Designing a minibinder against ribosomal protein bL9

Our target is bL9, a protein of the large ribosomal subunit, here from Candidatus Wolfebacteria.

Target sequence: MRIILLQDVRKLGKKYDIKEVSEGYARNFLIPKGLAKFADKTSAKGILEQKKIIEKKRENIKMATDEIIKKISGKEFHFYIPAGENKSIFKPVTKKDILEIIGNNLNSMPENTKDEIISKIKLDLPRSLKILGSHTIAAKLEDKKFEIKVILNQDGIN

The site is an exposed β-strand, roughly E76 to I81, together with nearby loops and the helix that carries D97 to N105. Against it we set a 65-residue minibinder.

Starting binder: MPERVRELFKKLRKLPLEDAKKLIAKDKNFPGFRFDKKDNTIYFVYALEESDTTYVLIREFKKKQ

Computed backbone of the complex, before any changes:
């Protein structure tokens, strides 16, 4: 019996996979629990079209992800920060500040694509940066890891 | 820091905001600037196309000092 999975089922397949299973398994477990439905010609065609759209979207995201990583991986971001009281740093550099500066390096990308992907970047930065000097920050976008360098300089030295 | 960037940042430290906006608007290496009104902070971003380095000038604007 051909069925369409309505969600991921361990050891059987992923959502929208078309599988051949025993009638008993389909009728007594998969379908009653809402894990699958019968695969007829119309349902199968609609699912194949949806899979094609999902696959193309994944490819577009992967290409945009690779492009962004190529542009920003290993880049250095030099911040020149006014001196605070007693020669301390006036303002810490936050995760938000870093993400916005990354976005400024991606001006050739469509704005909606840029904003979506930047929102998915995870920076390994539990606290804002307050210490002068070089900071290497691990980053992750989708399942890909990269690094950036943030250098904090006190303004007025140059 | 390249001499060109140093000279630009010297100007940006001294210029009124409107003049600073005009200066950076004519240079494609400035993708823009940001003003955070909540803490009166301006970020001037300079990206060199042929370099792996981006320079950010942070400038505070206090209403009254």
């Amino acid at each position: 019996m051909r069925i369409i999975l309505l969600q991921d089922v361990r050891k059987l397949g992923k959502k929208y996979d078309i599988k051949e299973v025993s009638e008993g398994y389909a009728r007594n477990f998969l379908i009653p629990k809402g894990l699958a439905k019968f695969a007829d010609k119309t349902s199968a065609k609609g699912i194949l079209e949806q899979k094609k759209i999902i696959e193309k979207k994944r490819e577009n995201i992967k290409m945009a992800t690779d492009e962004i990583i190529k542009k920003i991986s290993g880049k250095e971001f030099h911040f020149y920060i006014p001196a605070g009281e007693n020669k301390s740093i006036f303002k810490p550099v936050t995760k938000k500040d870093i993400l916005e500066i990354i976005g400024n390096n991606l001006n050739s990308m469509p704005e909606n694509t840029k904003d979506e992907i930047i929102s998915k970047i995870k920076l390994d930065l539990p606290r804002s940066l307050k210490i002068l000097g070089s900071h290497t920050i691990a980053a992750k976008l989708e399942d890909k890891k990269f690094e950036i360098k943030v250098i904090l300089n006190q303004d007025g030295i140059n | 820091m390249p001499e060109r960037v140093r000279e630009l940042f010297k100007k940006l430290r001294k210029l009124p905001l409107e003049d600073a906006k005009k200066l950076i608007a004519k240079d494609k290496n400035f993708p823009g600037f940001r003003f955070d009104k909540k803490d009166n902070t301006i970020y001037f971003v300079y990206a060199l196309e042929e370099s792996d380095t981006t320079y950010v000038l942070i400038r505070e604007f206090k209403k009254k000092q």

The binder lays its third strand along the target's strand, while its other strands face the target's helix. Every structure and binding effect here comes from computation, not measurement. Mutations are always in the binder, and the partners they touch are in the target. We compare each design with the reference, the best so far, beginning with the starting binder.

1. Binder D52 pairs its backbone with target E76, and T53 rests against H78. Consider D52N with T53V, which tends to leave predicted binding alone. Both contacts survive, and N52 also reaches target K75 and the backbone of G74. The additions bring no net gain, so we keep the reference.

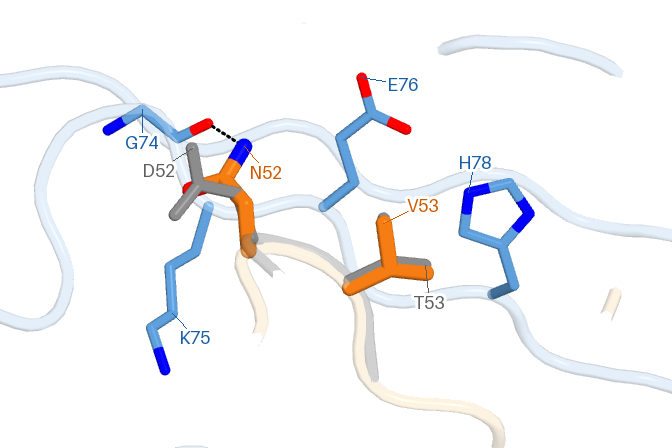
D52N and T53V near target G74, K75, E76 and H78, with old side chains gray, new ones orange and target residues blue. In every panel, a dashed line is a polar contact in that particular model; the text follows the consensus of the predictions, so the two can differ.

2. Binder Y43, on the second strand, hydrogen-bonds to target K91 and D97. If Y43D is engineered in, the target is predicted to find the binder a looser partner. D43 forms a salt bridge with K91 but gives up D97, and binder V45 loses target N104. A short acid seems a poor substitute for a ring that spans this gap.

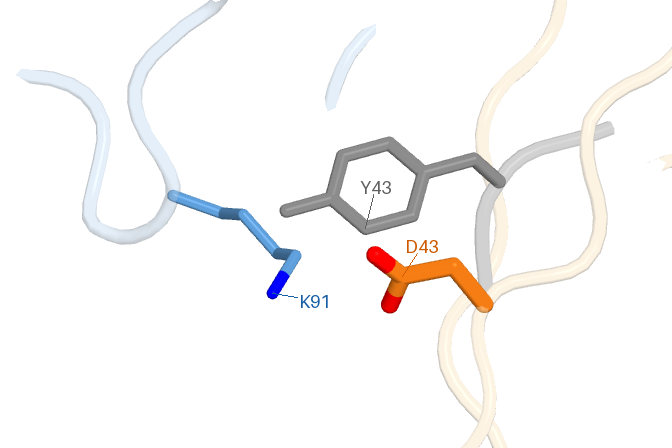
Y43D beside target K91, with the old binder overlaid on the new pose.

3. F9, in the binder's first helix, only grazes target Y80. If the binder takes on F9M, its modelled engagement is severely impaired. No reliable bound arrangement emerges. So slight a contact cannot explain that; perhaps the ring supports the binder's own fold.

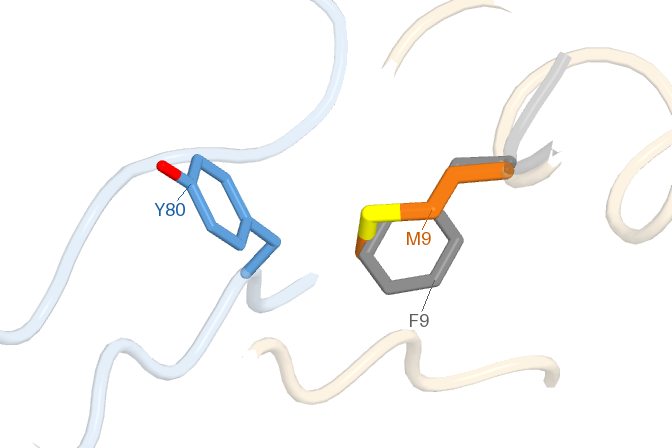
F9M near target Y80, overlaid on the earlier pose.

4. R34, on the binder's first strand, makes a salt bridge with target E100. R34Y renders the binder less potent in prediction. The tyrosine hydrogen-bonds to D97 and lies against E100 and I101, but it carries no charge. This acidic face of the helix probably prefers a positive partner.

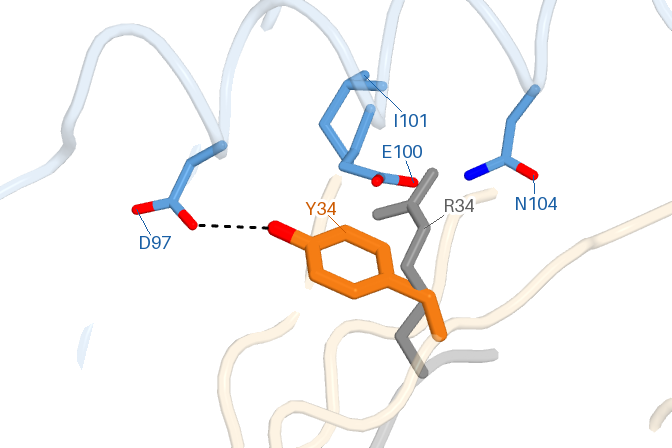
R34Y with target D97, E100, I101 and N104.

5. Binder Y55, on the third strand, lies against target H78 and Y80. Introducing Y55I sharply lowers predicted affinity. The complex no longer has a dependable pose. Isoleucine suits a strand, so the likelier problem is losing a broad, flat ring beside the target's aromatic side chains.

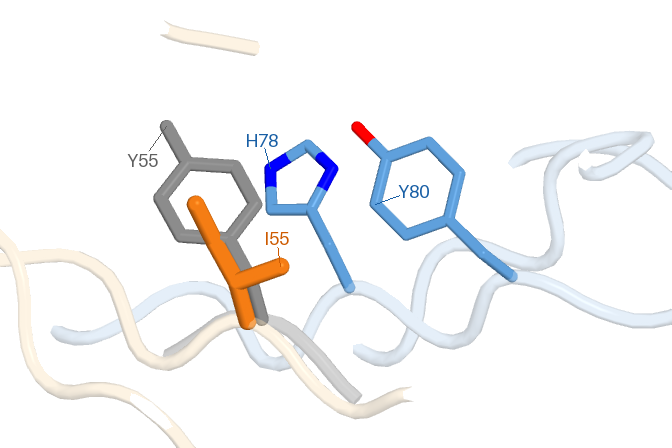
Y55I with target H78 and Y80.

6. Now we pair A47L, at a loop residue that brushes target N105, with Y55D, at the ring contacting H78 and Y80. This variant shows greatly reduced predicted binding. Again, the binder cannot be placed with confidence. Losing the ring may be enough, though we cannot separate it from the bulkier leucine.

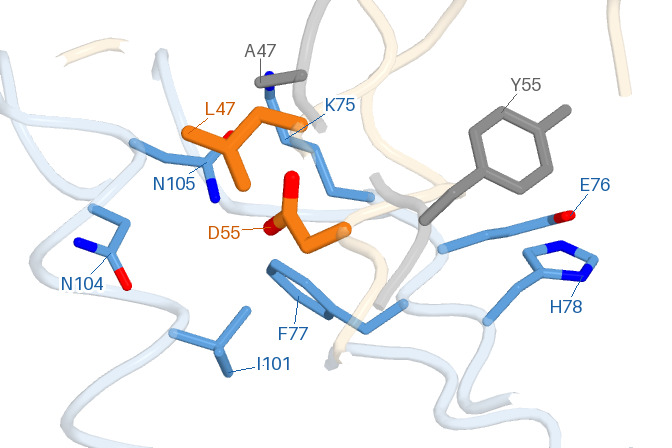
Y55D and A47L overlaid on the earlier pose, near target K75 to H78, I101, N104 and N105.

7. Binder L12 has no lasting target contact, while I58 touches F79, I81 and P82 and pairs its backbone with Y80. Consider L12Y with I58V, which tends to leave computed binding about where it is. Y12 stays off the interface, and V58 keeps everything except F79. The pair is tolerated but not adopted.

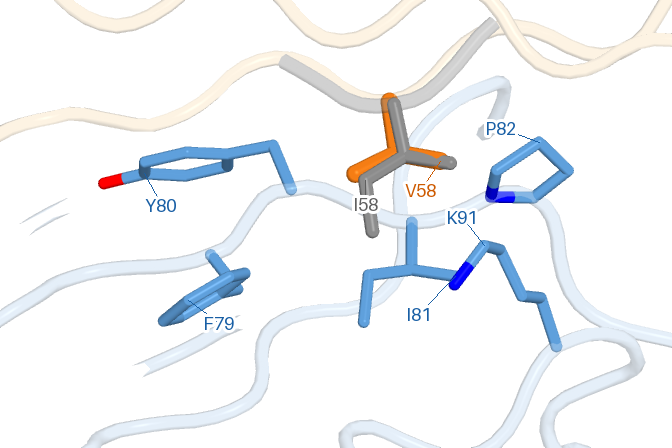
I58V with target F79 to P82 and K91.

8. Y43P replaces the binder's link to target K91 and D97, and S51E changes a loop residue that skims K75. With both engineered in, the target is expected to find a far looser partner. P43 makes no stable contact, E51 still only skims K75, and binder D52 loses its backbone pairing with E76. Proline lacks a backbone NH and plausibly distorts the sheet.

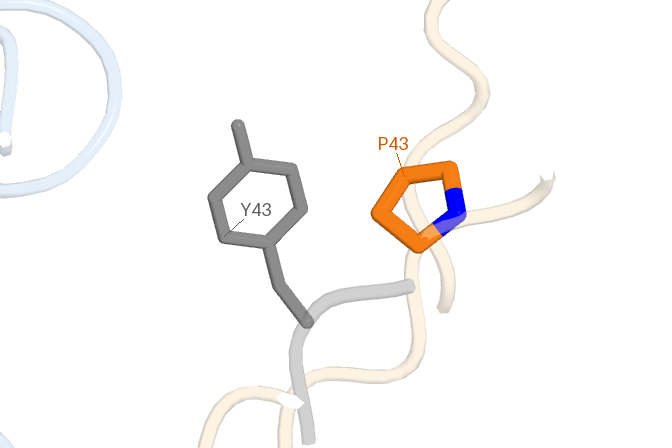
Y43P, with the old binder overlaid on the new pose and no target residue near enough to draw.

9. Y55W enlarges the ring beside target H78 and Y80, and I58N makes the contact with F79, I81 and P82 polar. If the binder takes on both, its engagement is predicted to suffer badly. W55 keeps its partners, but N58 loses F79 and P82, and binder E60 leaves target F90. An amide probably suits this hydrophobic patch poorly, although the tryptophan may share the blame.

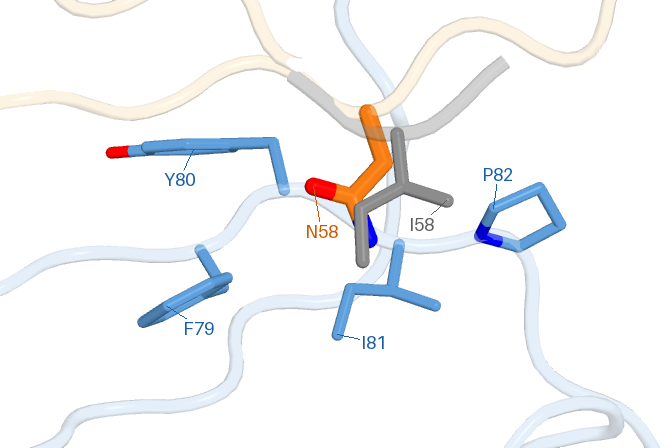
I58N with target F79, Y80, I81 and P82.

10. Binder R6 touches target N158, T41 touches K91, and Y55 touches H78 and Y80. Together, R6D, T41R and Y55V render the binder far less potent in the model. Its position on the target becomes uncertain. The ring at 55 is gone again, and R41 may repel K91, but neither effect is isolated.

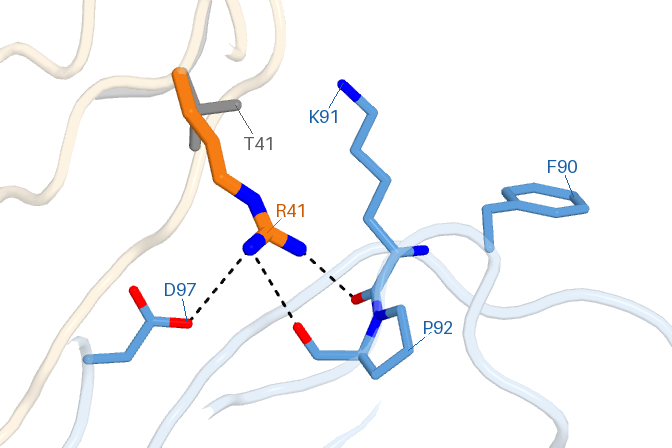
T41R with target F90, K91, P92 and D97.

11. Binder F35 makes no consistent target contact, whereas V45 sits against I101 and N104. Introducing F35I and V45A lowers predicted affinity. I35 stays out of contact, and A45 scarcely reaches I101. Alanine is probably too small to cover the helix here, though F35I could also affect the fold.

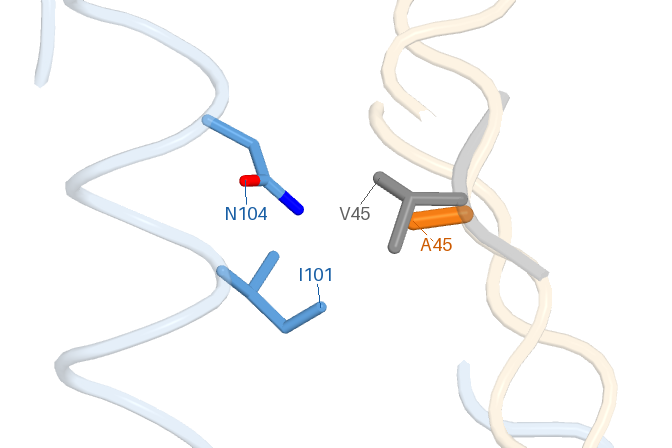
V45A with target I101 and N104.

12. Binder R6 meets target N158. T54 and V56 pair their backbones with the target's strand, with T54 also contacting F77 and N105, and V56 contacting F79 and I101. The R6Q, T54H, V56Y variant shows much weaker computed binding. No trustworthy complex forms. Rings at 54 and 56 may overcrowd the space between the target's strand and helix.

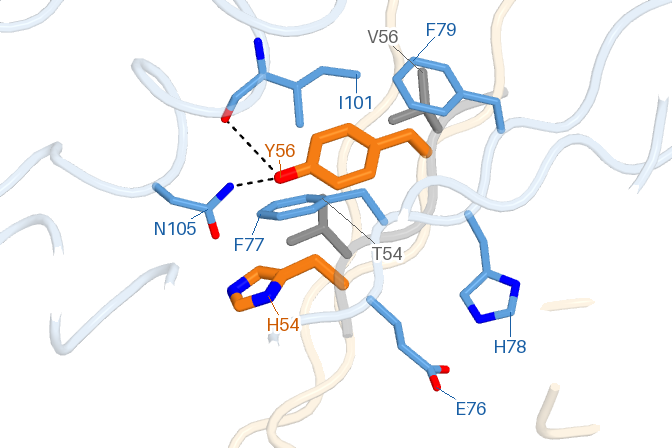
V56Y and T54H with target E76 to F79, I101 and N105.

13. Binder N29 is off the interface, D52 pairs with target E76, and L57 lightly touches Y80 and D155. Consider N29D, D52N and L57Y, which together tend to worsen predicted binding greatly. N52 loses the backbone pairing, and the salt bridges from binder R34 to E100 and D39 to K91 disappear. D52N was tolerated in design 1, so suspicion falls on its companions or the combination.

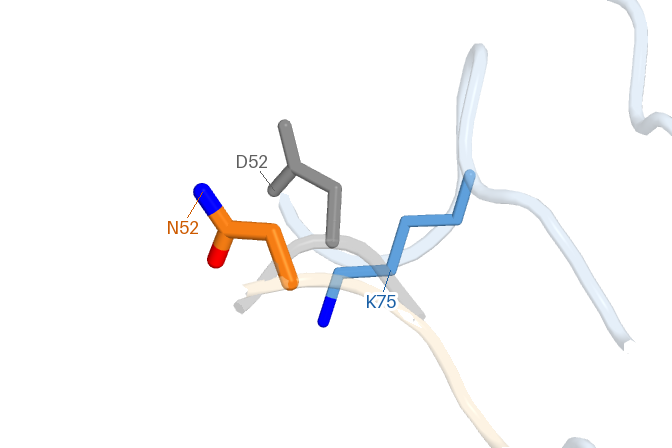
D52N beside target K75.

14. We return to binder I58, which contacts target F79 to P82. If I58V alone is engineered in, the target is predicted to find a tighter partner. V58 retains I81 and the backbone bond to Y80 but touches less overall, so the contacts do not explain the gain. L12Y may have masked it in design 7. This becomes our reference.

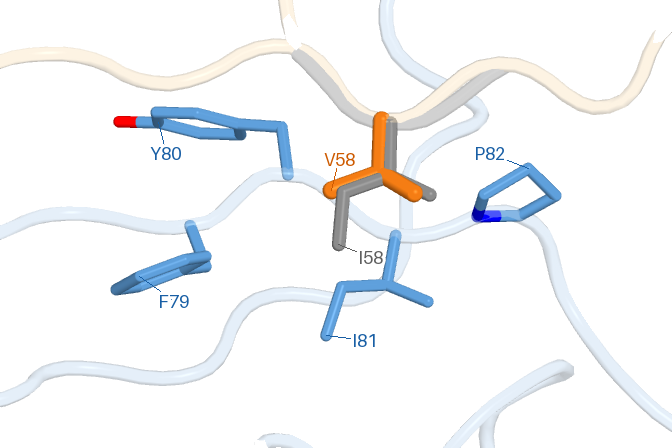
I58V with target F79, Y80, I81 and P82.

15. Binder M1 contacts target Y80, L48 brushes K75, and E60 lies against F90. If the binder takes on M1L, L48P and E60F, its engagement will likely be impaired, by prediction. L1 adds target I157 and F60 adds P82 and K91, while P48 drops out of contact. Proline may strain the loop, but the cause is unresolved.

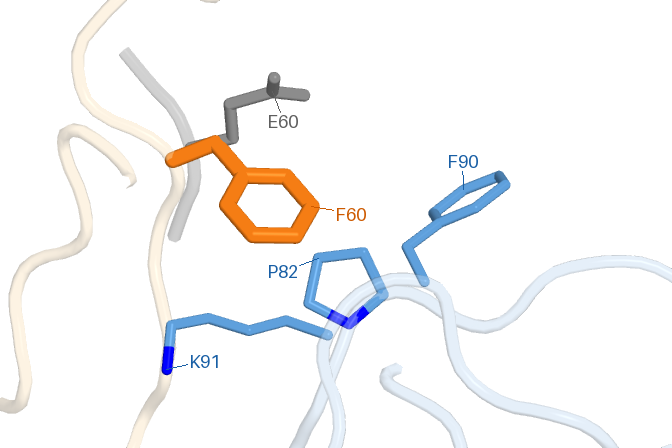
E60F with target P82, F90 and K91.

16. In this reference, binder D39 forms a salt bridge with target K91, and Y43 hydrogen-bonds to K91 while touching F79 and D97. D39E with Y43I renders the binder less potent, as modelled. Both new residues touch K91, but without those polar bonds, and I43 misses F79 and D97. As with the other replacements at 43, losing tyrosine's reach is a plausible cause.

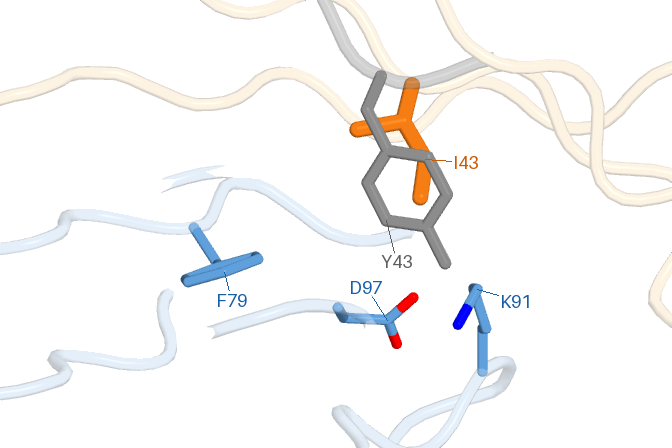
Y43I with target F79, K91 and D97.

17. Binder R34 lies against target E100, and A47 sits at the fringe of N104 and N105. Introducing R34Q and A47E lowers computed affinity. E47 gains a salt bridge to K75, but Q34 leaves the interface and binder V45 loses N104. This fits the idea that the helix favors arginine at 34, without isolating it.

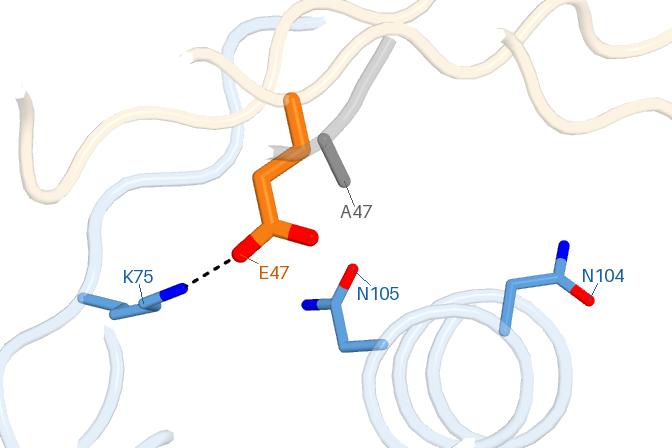
A47E with target K75, N104 and N105.

18. Binder P31 only just reaches target N104 and N107, D52 pairs with E76, and V56 contacts F79 and I101. The P31V, D52N, V56I variant shows improved predicted binding. V31 settles against N104 and hydrogen-bonds through its backbone to N107, N52 adds K75, and I56 adds F77. Modest growth at 56 may fill space that tyrosine would overfill, but the credit belongs to the group. We carry all three forward.

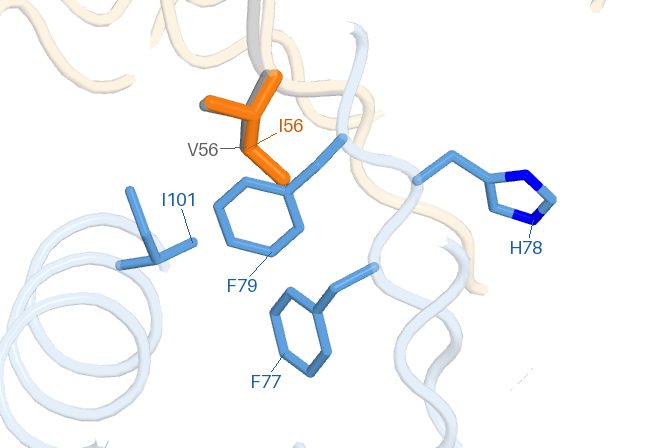
V56I with target F77, H78, F79 and I101.

19. Binder V31 now contacts target N104 and N107, and D39 has its salt bridge to K91. Consider V31I with D39E, which tends to improve predicted binding. I31 keeps its partners and extends to N105. E39 touches K91, although the salt bridges to it from binder positions 36 and 39 are lost. Better coverage of the helix is the likelier explanation, but neither mutation is tested alone. We keep both.

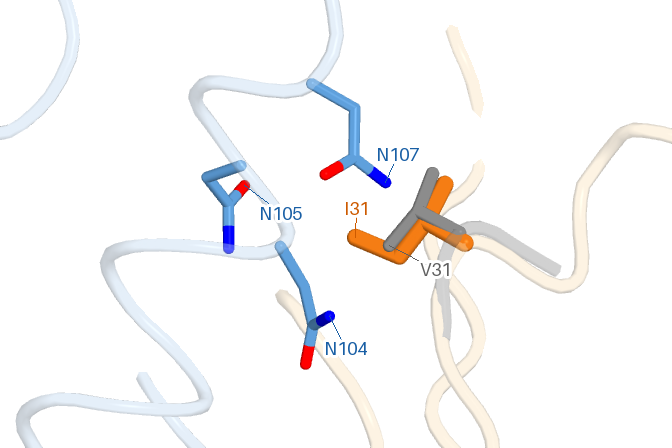
V31I with target N104, N105 and N107.

Design 19 is the best overall, carrying P31I, D39E, D52N, V56I and I58V relative to the start. It is predicted to bind far better than the starting binder, with a confidently modelled interface.

Final binder: MPERVRELFKKLRKLPLEDAKKLIAKDKNFIGFRFDKKENTIYFVYALEESNTTYILVREFKKKQ

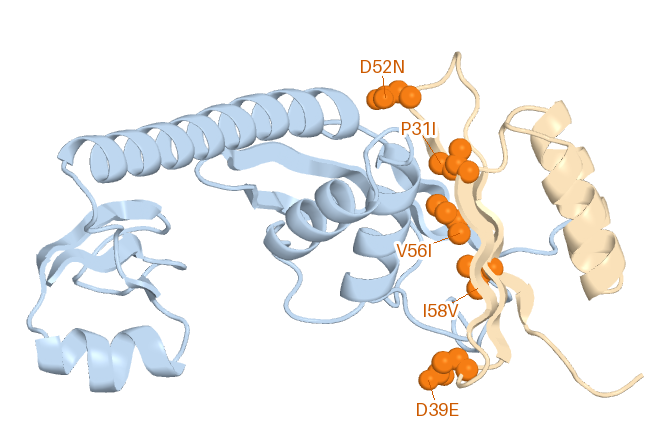
The final complex, with the target pale blue, the binder pale orange and side chains that differ from the start as orange spheres.

So what does this target want? The predictions favor a binder strand, positions 52 to 58, whose backbone pairs with target E76, H78 and Y80. Along it they favor threonine at 54 by N105, tyrosine at 55 over H78, isoleucine at 56 against F77, F79 and I101, and valine at 58 by I81. Facing the target's helix, they favor branched hydrophobic residues at binder positions 31 and 45, arginine at 34 for the acidic D97 and E100, and tyrosine at 43. Some of these preferences rest only on combined mutations.

The predictions argue against replacing binder F9, R34, Y43 or Y55 and, less directly, against shrinking 45, putting rings at 54 and 56, making 58 polar, or placing proline at 43 or 48. Here, modest changes in side-chain size around an intact strand pairing fare better than trading an established contact for a new salt bridge.